Interviewer: The target is an MGMT family protein from a Bryobacteraceae bacterium.

Target sequence: MKLEEFRAIVRCIERGQVMTYAQVAAAAGYPTGARQVVWSLKACPPDVPWHRVVGKGLEVRLSGLPGLEQITRLELEGWRVRGRKLVRLEEESQSQLKAPRTTRRKNAAKTW

Starting antibody Fv, numbered sequentially along each chain: VH: QVQLLESGAELARPGASVKLSCKASGYTFTGYITQWVRQRPGQGLEWIGAILPRSGITRYSQKFKGKATLTADTSSSTASMQLSSLASEDSAVYYCARGNTLIDYWGQGTSVTVSS VL: DIQMTQSPSSLSASLGGKVTITCKANQDIDENVAWYQHKPGKGPRLLIYYAFPLYSGISSRFSGSGSGRDYSFSISNLEPEDAATYYCLQEDDDSVTFGGGTKLEIK

Computed backbone of the complex, before any changes:
């Protein structure tokens, strides 16, 4: 079980940055381990910035209260969340010319 | 060191209300979900609900909607639960707990006794 | 609402032995199950989460297994301090559900 290796990668994510579960897994040398990255973040020490790990396409995969807390922490770090997708303010301004509506996922725990 | 210090035992009559408190220390209170669980005598654990202290957003077990009200005071790092319309079946030990996507630390429990 | 049926409700076993406790959900819970130890006068202690991984500092004598609706928890090499009540717990998007508990006695 490579949980501490994943946590070590996540500790390196700086404020205002994110990684996907797959990117964390690949960076730890286990590119098929995205599900185990989820395990490493569910019961991690408080110094692990679990909120900086998101799903493919910069989507918040956690639902319920944990998902709301993740969104809150990310917004405090300079992200804007449209539905469940992260954008930066500069990127949001540029993308407003395309598609104003966002789509939410109902069951984030099943898609990593 | 993470600590959740719960308020003292309560004795109440049926129909009354009580307010239980849970003082957090050793961690950033606003960065974690606070959970409430009870255990009736001779029974298992029952989840009551949870609160995000930063936003005040709550979730309740269906059984406890209208019974329990969760609040949080970020300035004192204290979560509170008010239990209303108390009945004998509400006699239990009530726990507060901390979750970081998972419940990992628990308070010592607060005994509530409802007697006519 | 998700319901967790835990069995057995009580169990007695000898030192050095092995026990297995089960929880069955009324729907698929995609391994979102945790196992807790609860001793009188203390708050519960997290042992296993997401069906399989051990919580930090937990002995490898504890193990979890299962999929879909059916999950198991085992303790090998039983020690006197393993006497406790054990609970499964499921967490979904908006709720948390405990199993009914299993009281383990060491004889």
């Amino acid at each position: 079980m490579k949980l501490e290796e994943f946590r070590a990668i996540v500790r390196c994510i700086e404020r205002g940055q994110v990684m996907t579960y797959a990117q964390v897994a690949a960076a730890a040398g286990y590119p098929t381990g995205a599900r185990q990255v989820v395990w490493s973040l569910k019961a991690c020490p408080p110094d692990v910035p679990w909120h900086r790990v998101v799903g493919k396409g910069l989507e918040v995969r956690l639902s319920g209260l944990p998902g709301l807390e993740q969104i809150t922490r990310l917004e405090l770090e300079g992200w804007r969340v449209r539905g469940r997708k992260l954008v930066r303010l500069e990127e949001e301004s540029q993308s407003q010319l395309k598609a104003p509506r966002t789509t939410r996922r109902k069951n984030a725990a099943k898609t990593w | 060191q993470v600590q959740l210090l719960e308020s003292g035992a309560e004795l109440a009559r049926p129909g009354a209300s009580v307010k239980l408190s849970c003082k957090a220390s050793g961690y950033t209170f606003t960065g974690y979900i606070t959970q409430w669980v009870r255990q009736r005598p001779g029974q298992g654990l029952e989840w009551i609900g949870a609160i995000l202290p930063r936003s005040g957003i709550t979730r309740y077990s269906q059984k406890f909607k209208g019974k329990a009200t969760l609040t949080a005071d970020t300035s004192s790092s204290t979560a509170s639960m008010q239990l209303s319309s108390l009945a004998s079946e509400d006699s239990a030990v009530y726990y507060c707990a901390r979750g970081n996507t998972l419940i990992d630390y628990w308070g010592q429990g607060t005994s509530v006794t409802v007697s006519s | 609402d998700i319901q967790m049926t835990q069995s057995p409700s009580s169990l007695s076993a000898s030192l050095g032995g092995k026990v297995t406790i089960t929880c069955k959900a009324n729907q698929d819970i995609d391994e979102n199950v945790a196992w807790y130890q609860h001793k009188p006068g203390k708050g519960p202690r997290l042992l296993i989460y997401y069906a399989f991984p051990l919580y930090s500092g937990i002995s490898s004598r504890f193990s979890g297994s299962g999929s879909g609706r059916d999950y198991s928890f085992s303790i090998s090499n039983l020690e006197p301090e393993d006497a406790a009540t054990y609970y499964c717990l499921q967490e979904d998007d908006d709720s948390v559900t405990f199993g009914g508990g299993t009281k383990l006695e060491i004889k």

Designer: Every structure and verdict here comes from prediction, with no experiment behind it.

Interviewer: The first design combines heavy Ile33Tyr, Ile57Val and Leu102Trp. What do the original residues touch?

Designer: Heavy Ile33 in CDR-H1 rests against the target's Leu65 and Pro66, Ile57 in CDR-H2 against its Leu68, and Leu102 in CDR-H3 against its Lys42 and Ala43. The combination is predicted to be severely damaging, and no reliable docked arrangement emerges. The large rings may crowd the interface, but no one swap can be blamed. The starting antibody remains the current lead.

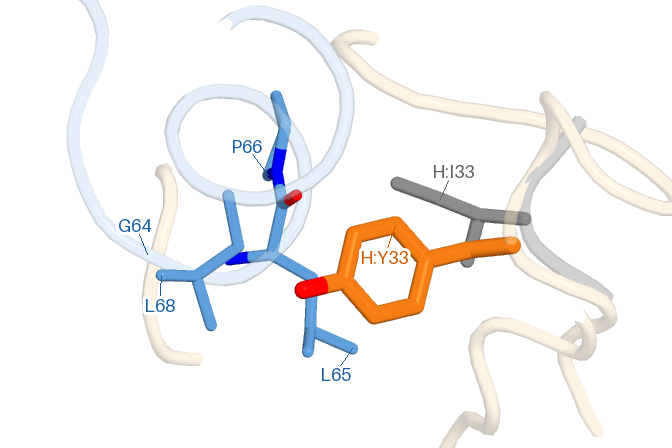
Heavy Ile33Tyr, laid onto the earlier pose near target Leu65 and Pro66, with the old side chain gray, the new one orange and target residues blue. Dashes in these pictures mark polar contacts in a single prediction; the discussion ignores those that don't recur across predictions.

Interviewer: What about heavy Tyr32Ser?

Designer: This CDR-H1 tyrosine only grazes the target's Pro46 and Arg73. The swap is predicted to be tolerated, leaving the current lead in place. Serine still brushes Pro46, so the ring probably contributes little.

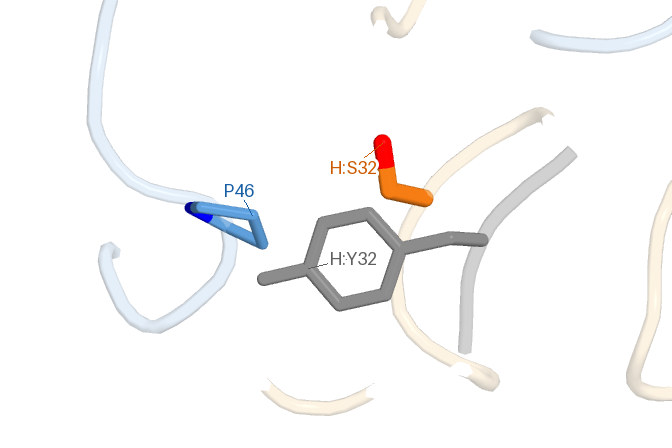
Heavy Tyr32Ser beside target Pro46.

Interviewer: And heavy Ile57Val alone, shortening the side chain against the target's Leu68?

Designer: It is predicted to be tolerated, though it isn't kept. Valine only skims the target's Leu65 and Leu68. That suggests the first design's trouble involves its other swaps.

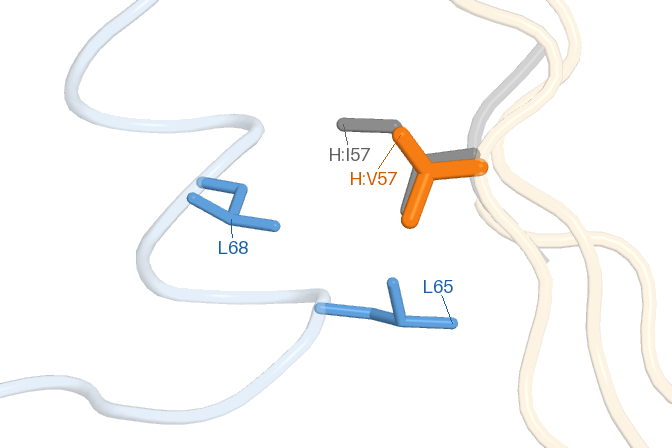
Heavy Ile57Val near target Leu65 and Leu68.

Interviewer: Suppose heavy Ile57Thr comes with light Tyr50Trp and Phe52Tyr.

Designer: Besides the heavy contact with target Leu68, this involves CDR-L2. Light Tyr50 hydrogen-bonds to the target's Arg35 and lies against its Trp39 and Lys42, while light Phe52 also meets Trp39. The set is predicted to be plainly damaging and is dropped. With no dependable pose, I can't separate added bulk on the light chain from added polarity on the heavy.

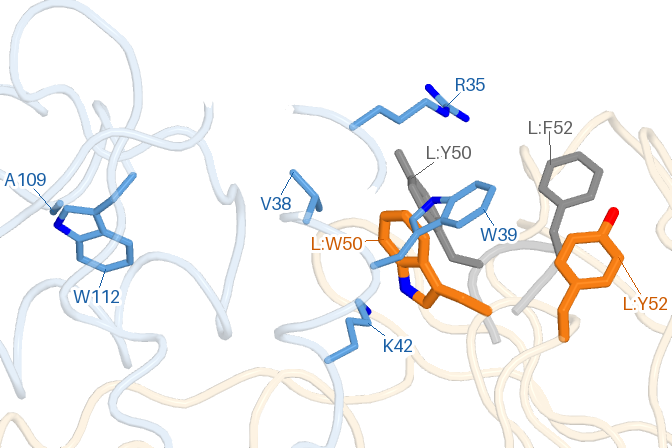
Light Tyr50Trp and Phe52Tyr around target Arg35, Trp39 and Lys42.

Interviewer: How does heavy Gly31Ser fare?

Designer: That CDR-H1 glycine hydrogen-bonds through its backbone to the target's Arg73. Serine is predicted to be tolerated, without displacing the current lead. The bond persists, as one might expect when it needs no side chain.

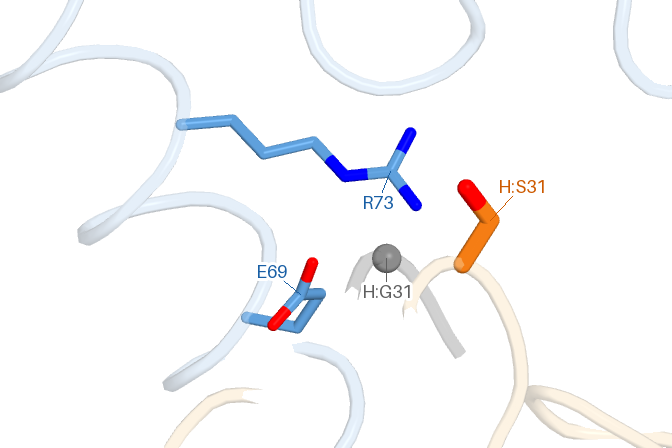
Heavy Gly31Ser near target Glu69 and Arg73.

Interviewer: Light Pro53 in CDR-L2 touches the target's Trp39. What does Pro53Ile do?

Designer: The prediction is a tolerated swap with no real gain, so proline stays. Isoleucine reaches the target's Met1 and Leu3 as well as Trp39, but light Tyr49 loses its hold on Trp39. The changes may offset each other.

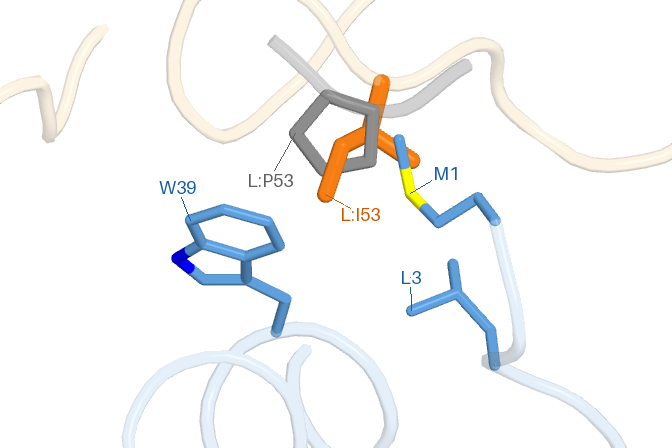
Light Pro53Ile with target Met1, Leu3 and Trp39.

Interviewer: What about heavy Thr101Leu in CDR-H3?

Designer: The threonine hydrogen-bonds to the backbone of the target's Lys42 and touches its Leu62. Leucine is predicted to be tolerated, and the current lead is unchanged. It gives up the bond but nestles among the target's Leu41, Lys42, Trp50 and Leu62, apparently an even trade of polar for hydrophobic contact.

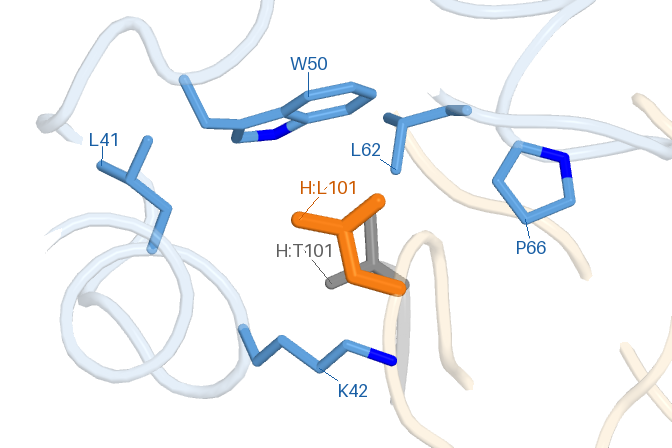
Heavy Thr101Leu among target Leu41, Lys42, Trp50 and Leu62.

Interviewer: And light Asp93Gly in CDR-L3?

Designer: The aspartate sits against the target's Ser63 and hydrogen-bonds to it. Removing it is predicted to be strongly advantageous, and this design becomes the current lead. Glycine makes only faint contact with the target's Ser63, Gly64 and Pro66, but neighboring light Asp94 now meets Gly64 and bonds to the backbone of Leu65. I infer that a small, flexible residue lets the two loops settle together, which outweighs the lost bond.

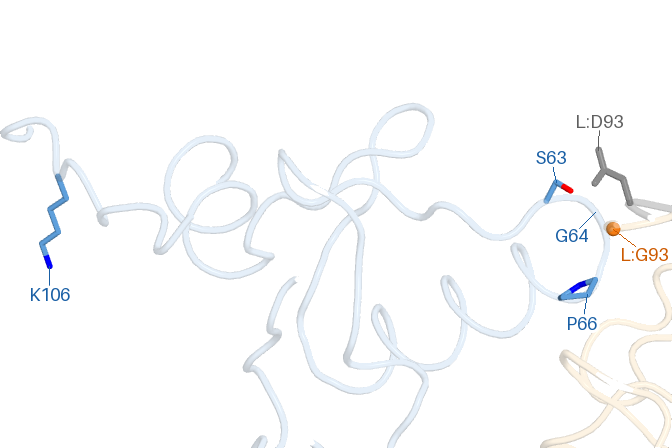
Light Asp93Gly near target Ser63, Gly64 and Pro66.

Interviewer: From there, take heavy Arg59Met with light Asn32Gln and Gly93Leu.

Designer: Heavy Arg59 in CDR-H2 leans on the target's Leu65, light Asn32 in CDR-L1 grazes its Lys42, and light Gly93 lies by its Ser63 loop. Together the swaps are predicted to be severely damaging, with no trustworthy pose, and none is kept. Leucine could obstruct the approach of the loops, though the other swaps may share responsibility.

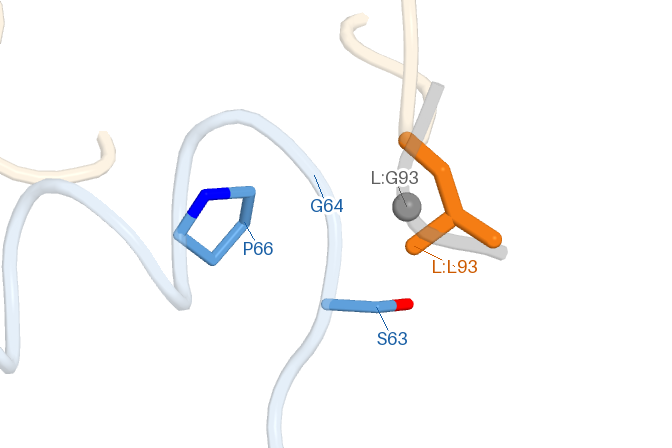
Light Gly93Leu beside target Ser63, Gly64 and Pro66.

Interviewer: What happens with heavy Gly31Ala, at the backbone bond to the target's Arg73?

Designer: Alanine is predicted to be tolerated, and the current lead stands. The bond survives as it does with serine, so there seems to be room for a small side chain but no reward for it.

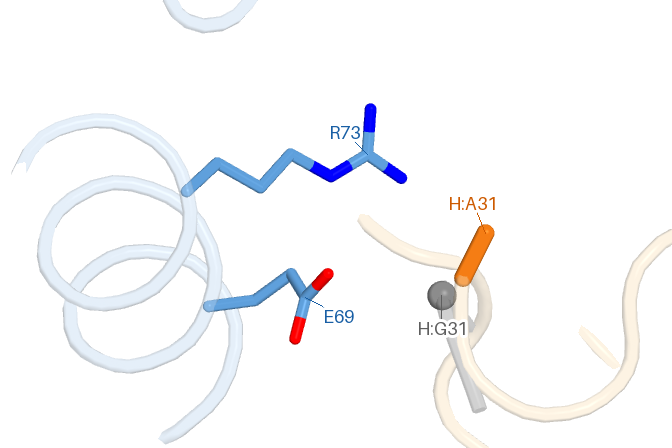
Heavy Gly31Ala near target Glu69 and Arg73.

Interviewer: And heavy Ile51Tyr?

Designer: This CDR-H2 isoleucine has only glancing contact with the target's Leu65. The swap is predicted to be clearly damaging and is discarded. Tyrosine finds no lasting partner on the target, while heavy Ile33 loses target Pro66 and heavy Leu52 loses target Leu65. Other contacts appear, but the ring probably disturbs how its neighbors are presented.

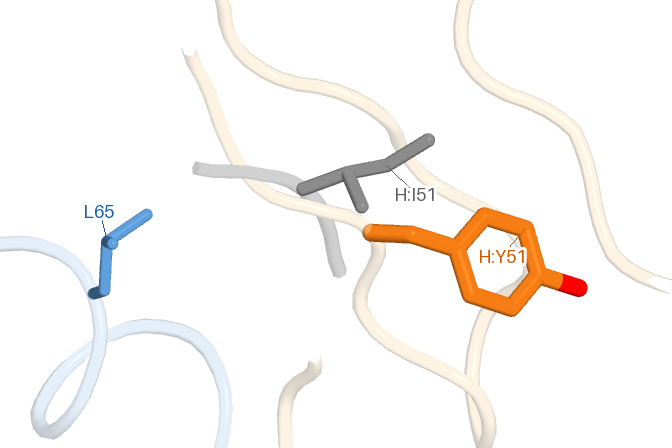
Heavy Ile51Tyr near target Leu65.

Interviewer: Consider heavy Gly31Asp and Thr101Phe with light Phe52Leu.

Designer: In the current lead, heavy Gly31 bonds to the target's Arg73, heavy Thr101 bonds to its Lys42 backbone and touches Trp50 and Leu62, and light Phe52 meets its Trp39. This trio is predicted to be clearly advantageous, making it the current lead.

Heavy Asp31 adds a salt bridge to Arg73, although it sits near the target's like-charged Glu69. Heavy Phe101 spans the target's Lys42, Trp50, Leu62 and Pro66, and light Leu52 keeps Trp39. Light Glu91 also gains a salt bridge to Lys42. Fuller hydrophobic filling and charge pairing are both plausible reasons, but the credit belongs to the set.

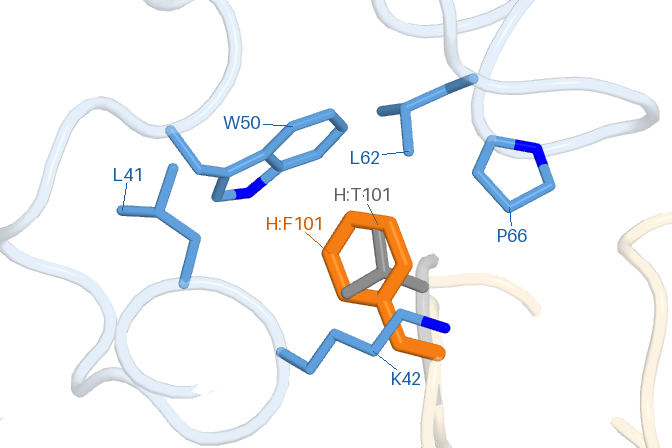
Heavy Thr101Phe among target Lys42, Trp50, Leu62 and Pro66.

Interviewer: Heavy Tyr32 still just brushes the target's Pro46. What about Tyr32Trp?

Designer: It is predicted to be tolerated and isn't adopted. Tryptophan sits more firmly against Pro46, while light Tyr50 loses contact with the target's Lys42 and Trp112. Since serine is also neutral, size seems to matter little here.

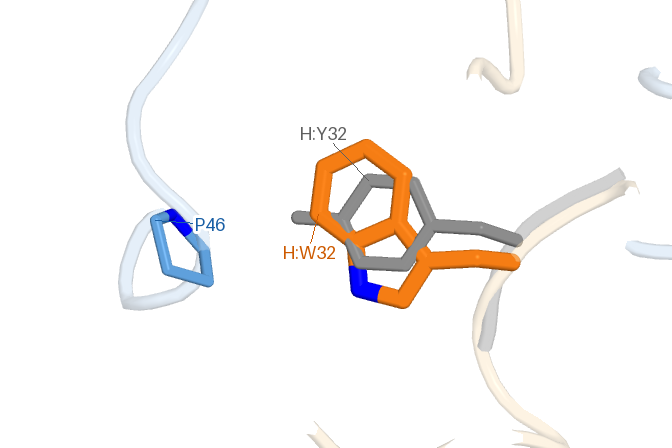
Heavy Tyr32Trp beside target Pro46.

Interviewer: How about heavy Phe101Lys, replacing the ring among the target's Lys42, Trp50, Leu62 and Pro66?

Designer: That is predicted to be plainly damaging, so phenylalanine stays. Lysine keeps the other partners but loses Pro66. It likely pays for bringing a positive charge into a mostly hydrophobic patch beside the target's own Lys42.

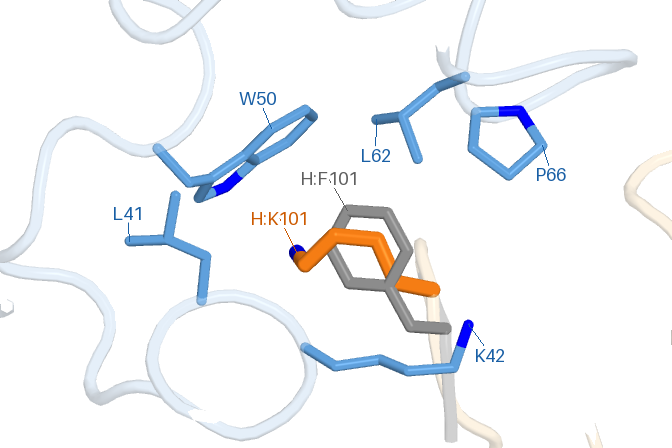
Heavy Phe101Lys among target Lys42, Trp50, Leu62 and Pro66.

Interviewer: And the opposite charge in place of that ring, heavy Phe101Glu?

Designer: This too is predicted to be plainly damaging, and the current lead holds. Glutamate forms a salt bridge with the target's Lys42 but loses its Trp50. With both charges falling short, I infer that hydrophobic coverage matters more here than ion pairing.

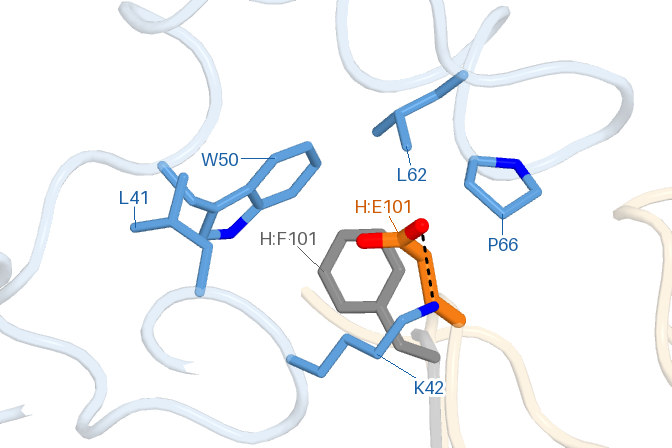
Heavy Phe101Glu among target Lys42, Trp50, Leu62 and Pro66.

Interviewer: What does light Gly93His do?

Designer: In the current lead, this glycine makes a backbone-to-backbone hydrogen bond with the target's Leu65. Histidine is predicted to be clearly damaging and is left behind. It keeps that bond and adds contact with the target's Ser63, but light Glu91 loses its salt bridge to target Lys42. As with aspartate, a side chain here may constrain how CDR-L3 sits.

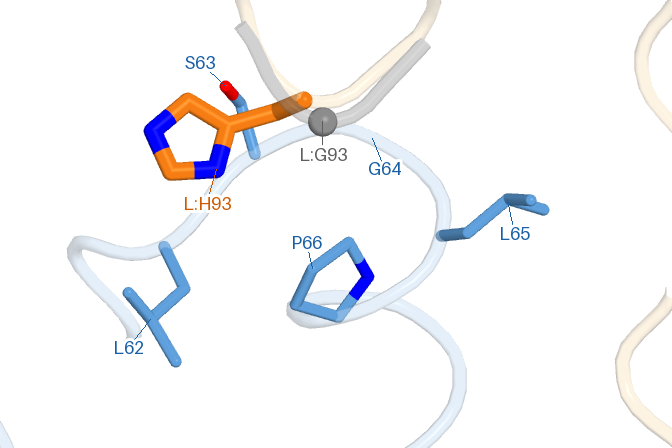
Light Gly93His beside target Ser63, Gly64 and Leu65.

Interviewer: What about the framework swap light Tyr49Leu?

Designer: The tyrosine hydrogen-bonds to the backbone of the target's Trp39 and lies against Trp39, Lys42 and Ala43. Leucine is predicted to be clearly advantageous, and this becomes the current lead. It touches only Trp39, yet heavy Phe101 now reaches target Leu41, heavy Asn100 regains target Trp50, and heavy Tyr32 settles against target Pro46. Heavy Asp31 loses its salt bridge but also its closeness to target Glu69. Perhaps the smaller residue lets CDR-H3 seat better; its own contacts don't explain the gain.

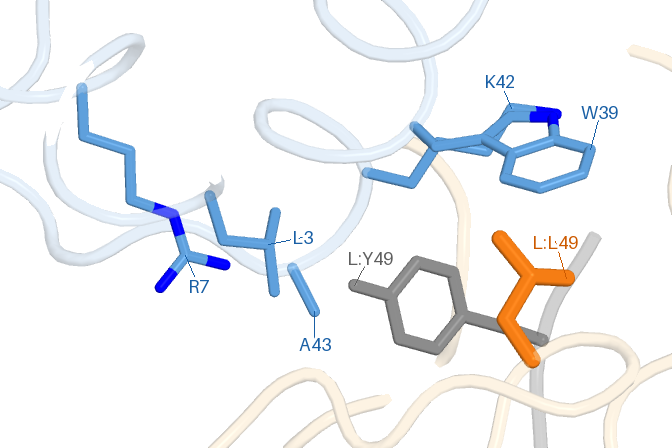
Light Tyr49Leu near target Trp39, Lys42 and Ala43.

Interviewer: Take heavy Asp31Arg with light Glu31Asp and Leu49Tyr.

Designer: Heavy Asp31 has its backbone bond to the target's Arg73. Light Glu31 in CDR-L1 pairs with the target's Arg35 and, like light Leu49, touches its Trp39. The combination is predicted to be severely damaging, so the current lead stays.

Heavy Arg31 keeps the bond but puts positive charge beside Arg73. Light Asp31 retains the Arg35 salt bridge, but neither it nor light Tyr49 touches Trp39, and heavy Phe101 loses target Leu41. Restoring tyrosine undoes a favorable swap, and repulsion may add to the cost, though the shares are unknown.

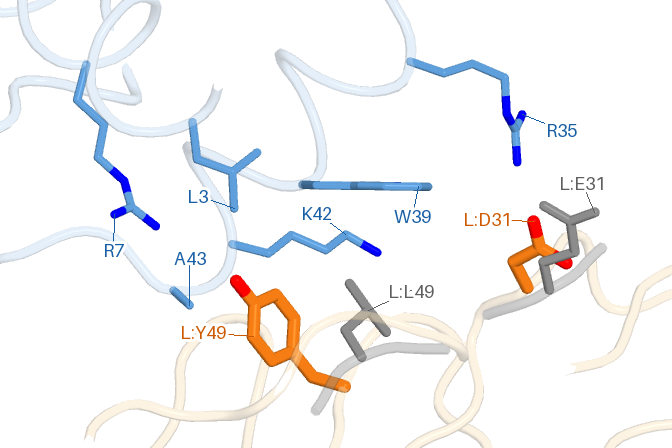
Light Leu49Tyr and Glu31Asp around target Arg35, Trp39 and Ala43.

Interviewer: Which design comes out best overall?

Designer: The one carrying heavy Gly31Asp and Thr101Phe with light Tyr49Leu, Phe52Leu and Asp93Gly. Its interface is confidently modelled and predicted to be far better than the starting one.

Its sequence: VH: QVQLLESGAELARPGASVKLSCKASGYTFTDYITQWVRQRPGQGLEWIGAILPRSGITRYSQKFKGKATLTADTSSSTASMQLSSLASEDSAVYYCARGNFLIDYWGQGTSVTVSS VL: DIQMTQSPSSLSASLGGKVTITCKANQDIDENVAWYQHKPGKGPRLLILYALPLYSGISSRFSGSGSGRDYSFSISNLEPEDAATYYCLQEDGDSVTFGGGTKLEIK

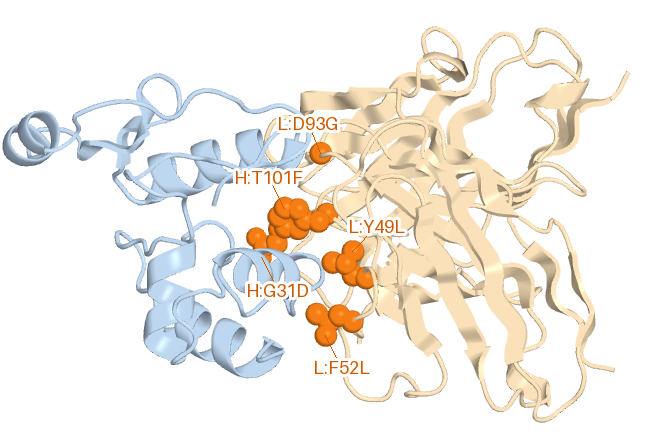
The whole final complex, with the target pale blue, the binder pale orange and side chains that differ from the start as orange spheres.

Interviewer: So what does this target want from a binder?

Designer: The predictions favor hydrophobic coverage with well-placed charges around it. Heavy 101 suits an uncharged residue, phenylalanine in the best design, against the target's Leu41, Lys42, Trp50, Leu62 and Pro66. Heavy Ile33, Leu52 and Ile57 cover the helix bearing target Leu65, Pro66 and Leu68. The target's Trp39 is met by light Leu49, Tyr50 and Leu52, with leucine preferred over tyrosine at 49. Light 93 does best as glycine, its backbone bonded to target Leu65.

In the modelled interface, light Asp30 and Glu31 pair with target Arg35, light Glu91 with target Lys42, and heavy Arg54 with target Glu69. Heavy 31 offers its backbone to target Arg73 and accepts small residues.

The predictions argue against lysine or glutamate at heavy 101, aspartate or histidine at light 93, and tyrosine at heavy 51. Large rings at heavy 33, heavy 102 or light 50, and arginine at heavy 31, are suspect only from combined swaps. Extra contact is not enough by itself: the individually favorable swaps both shrink a side chain and give up a hydrogen bond, apparently letting the rest of the interface fit better.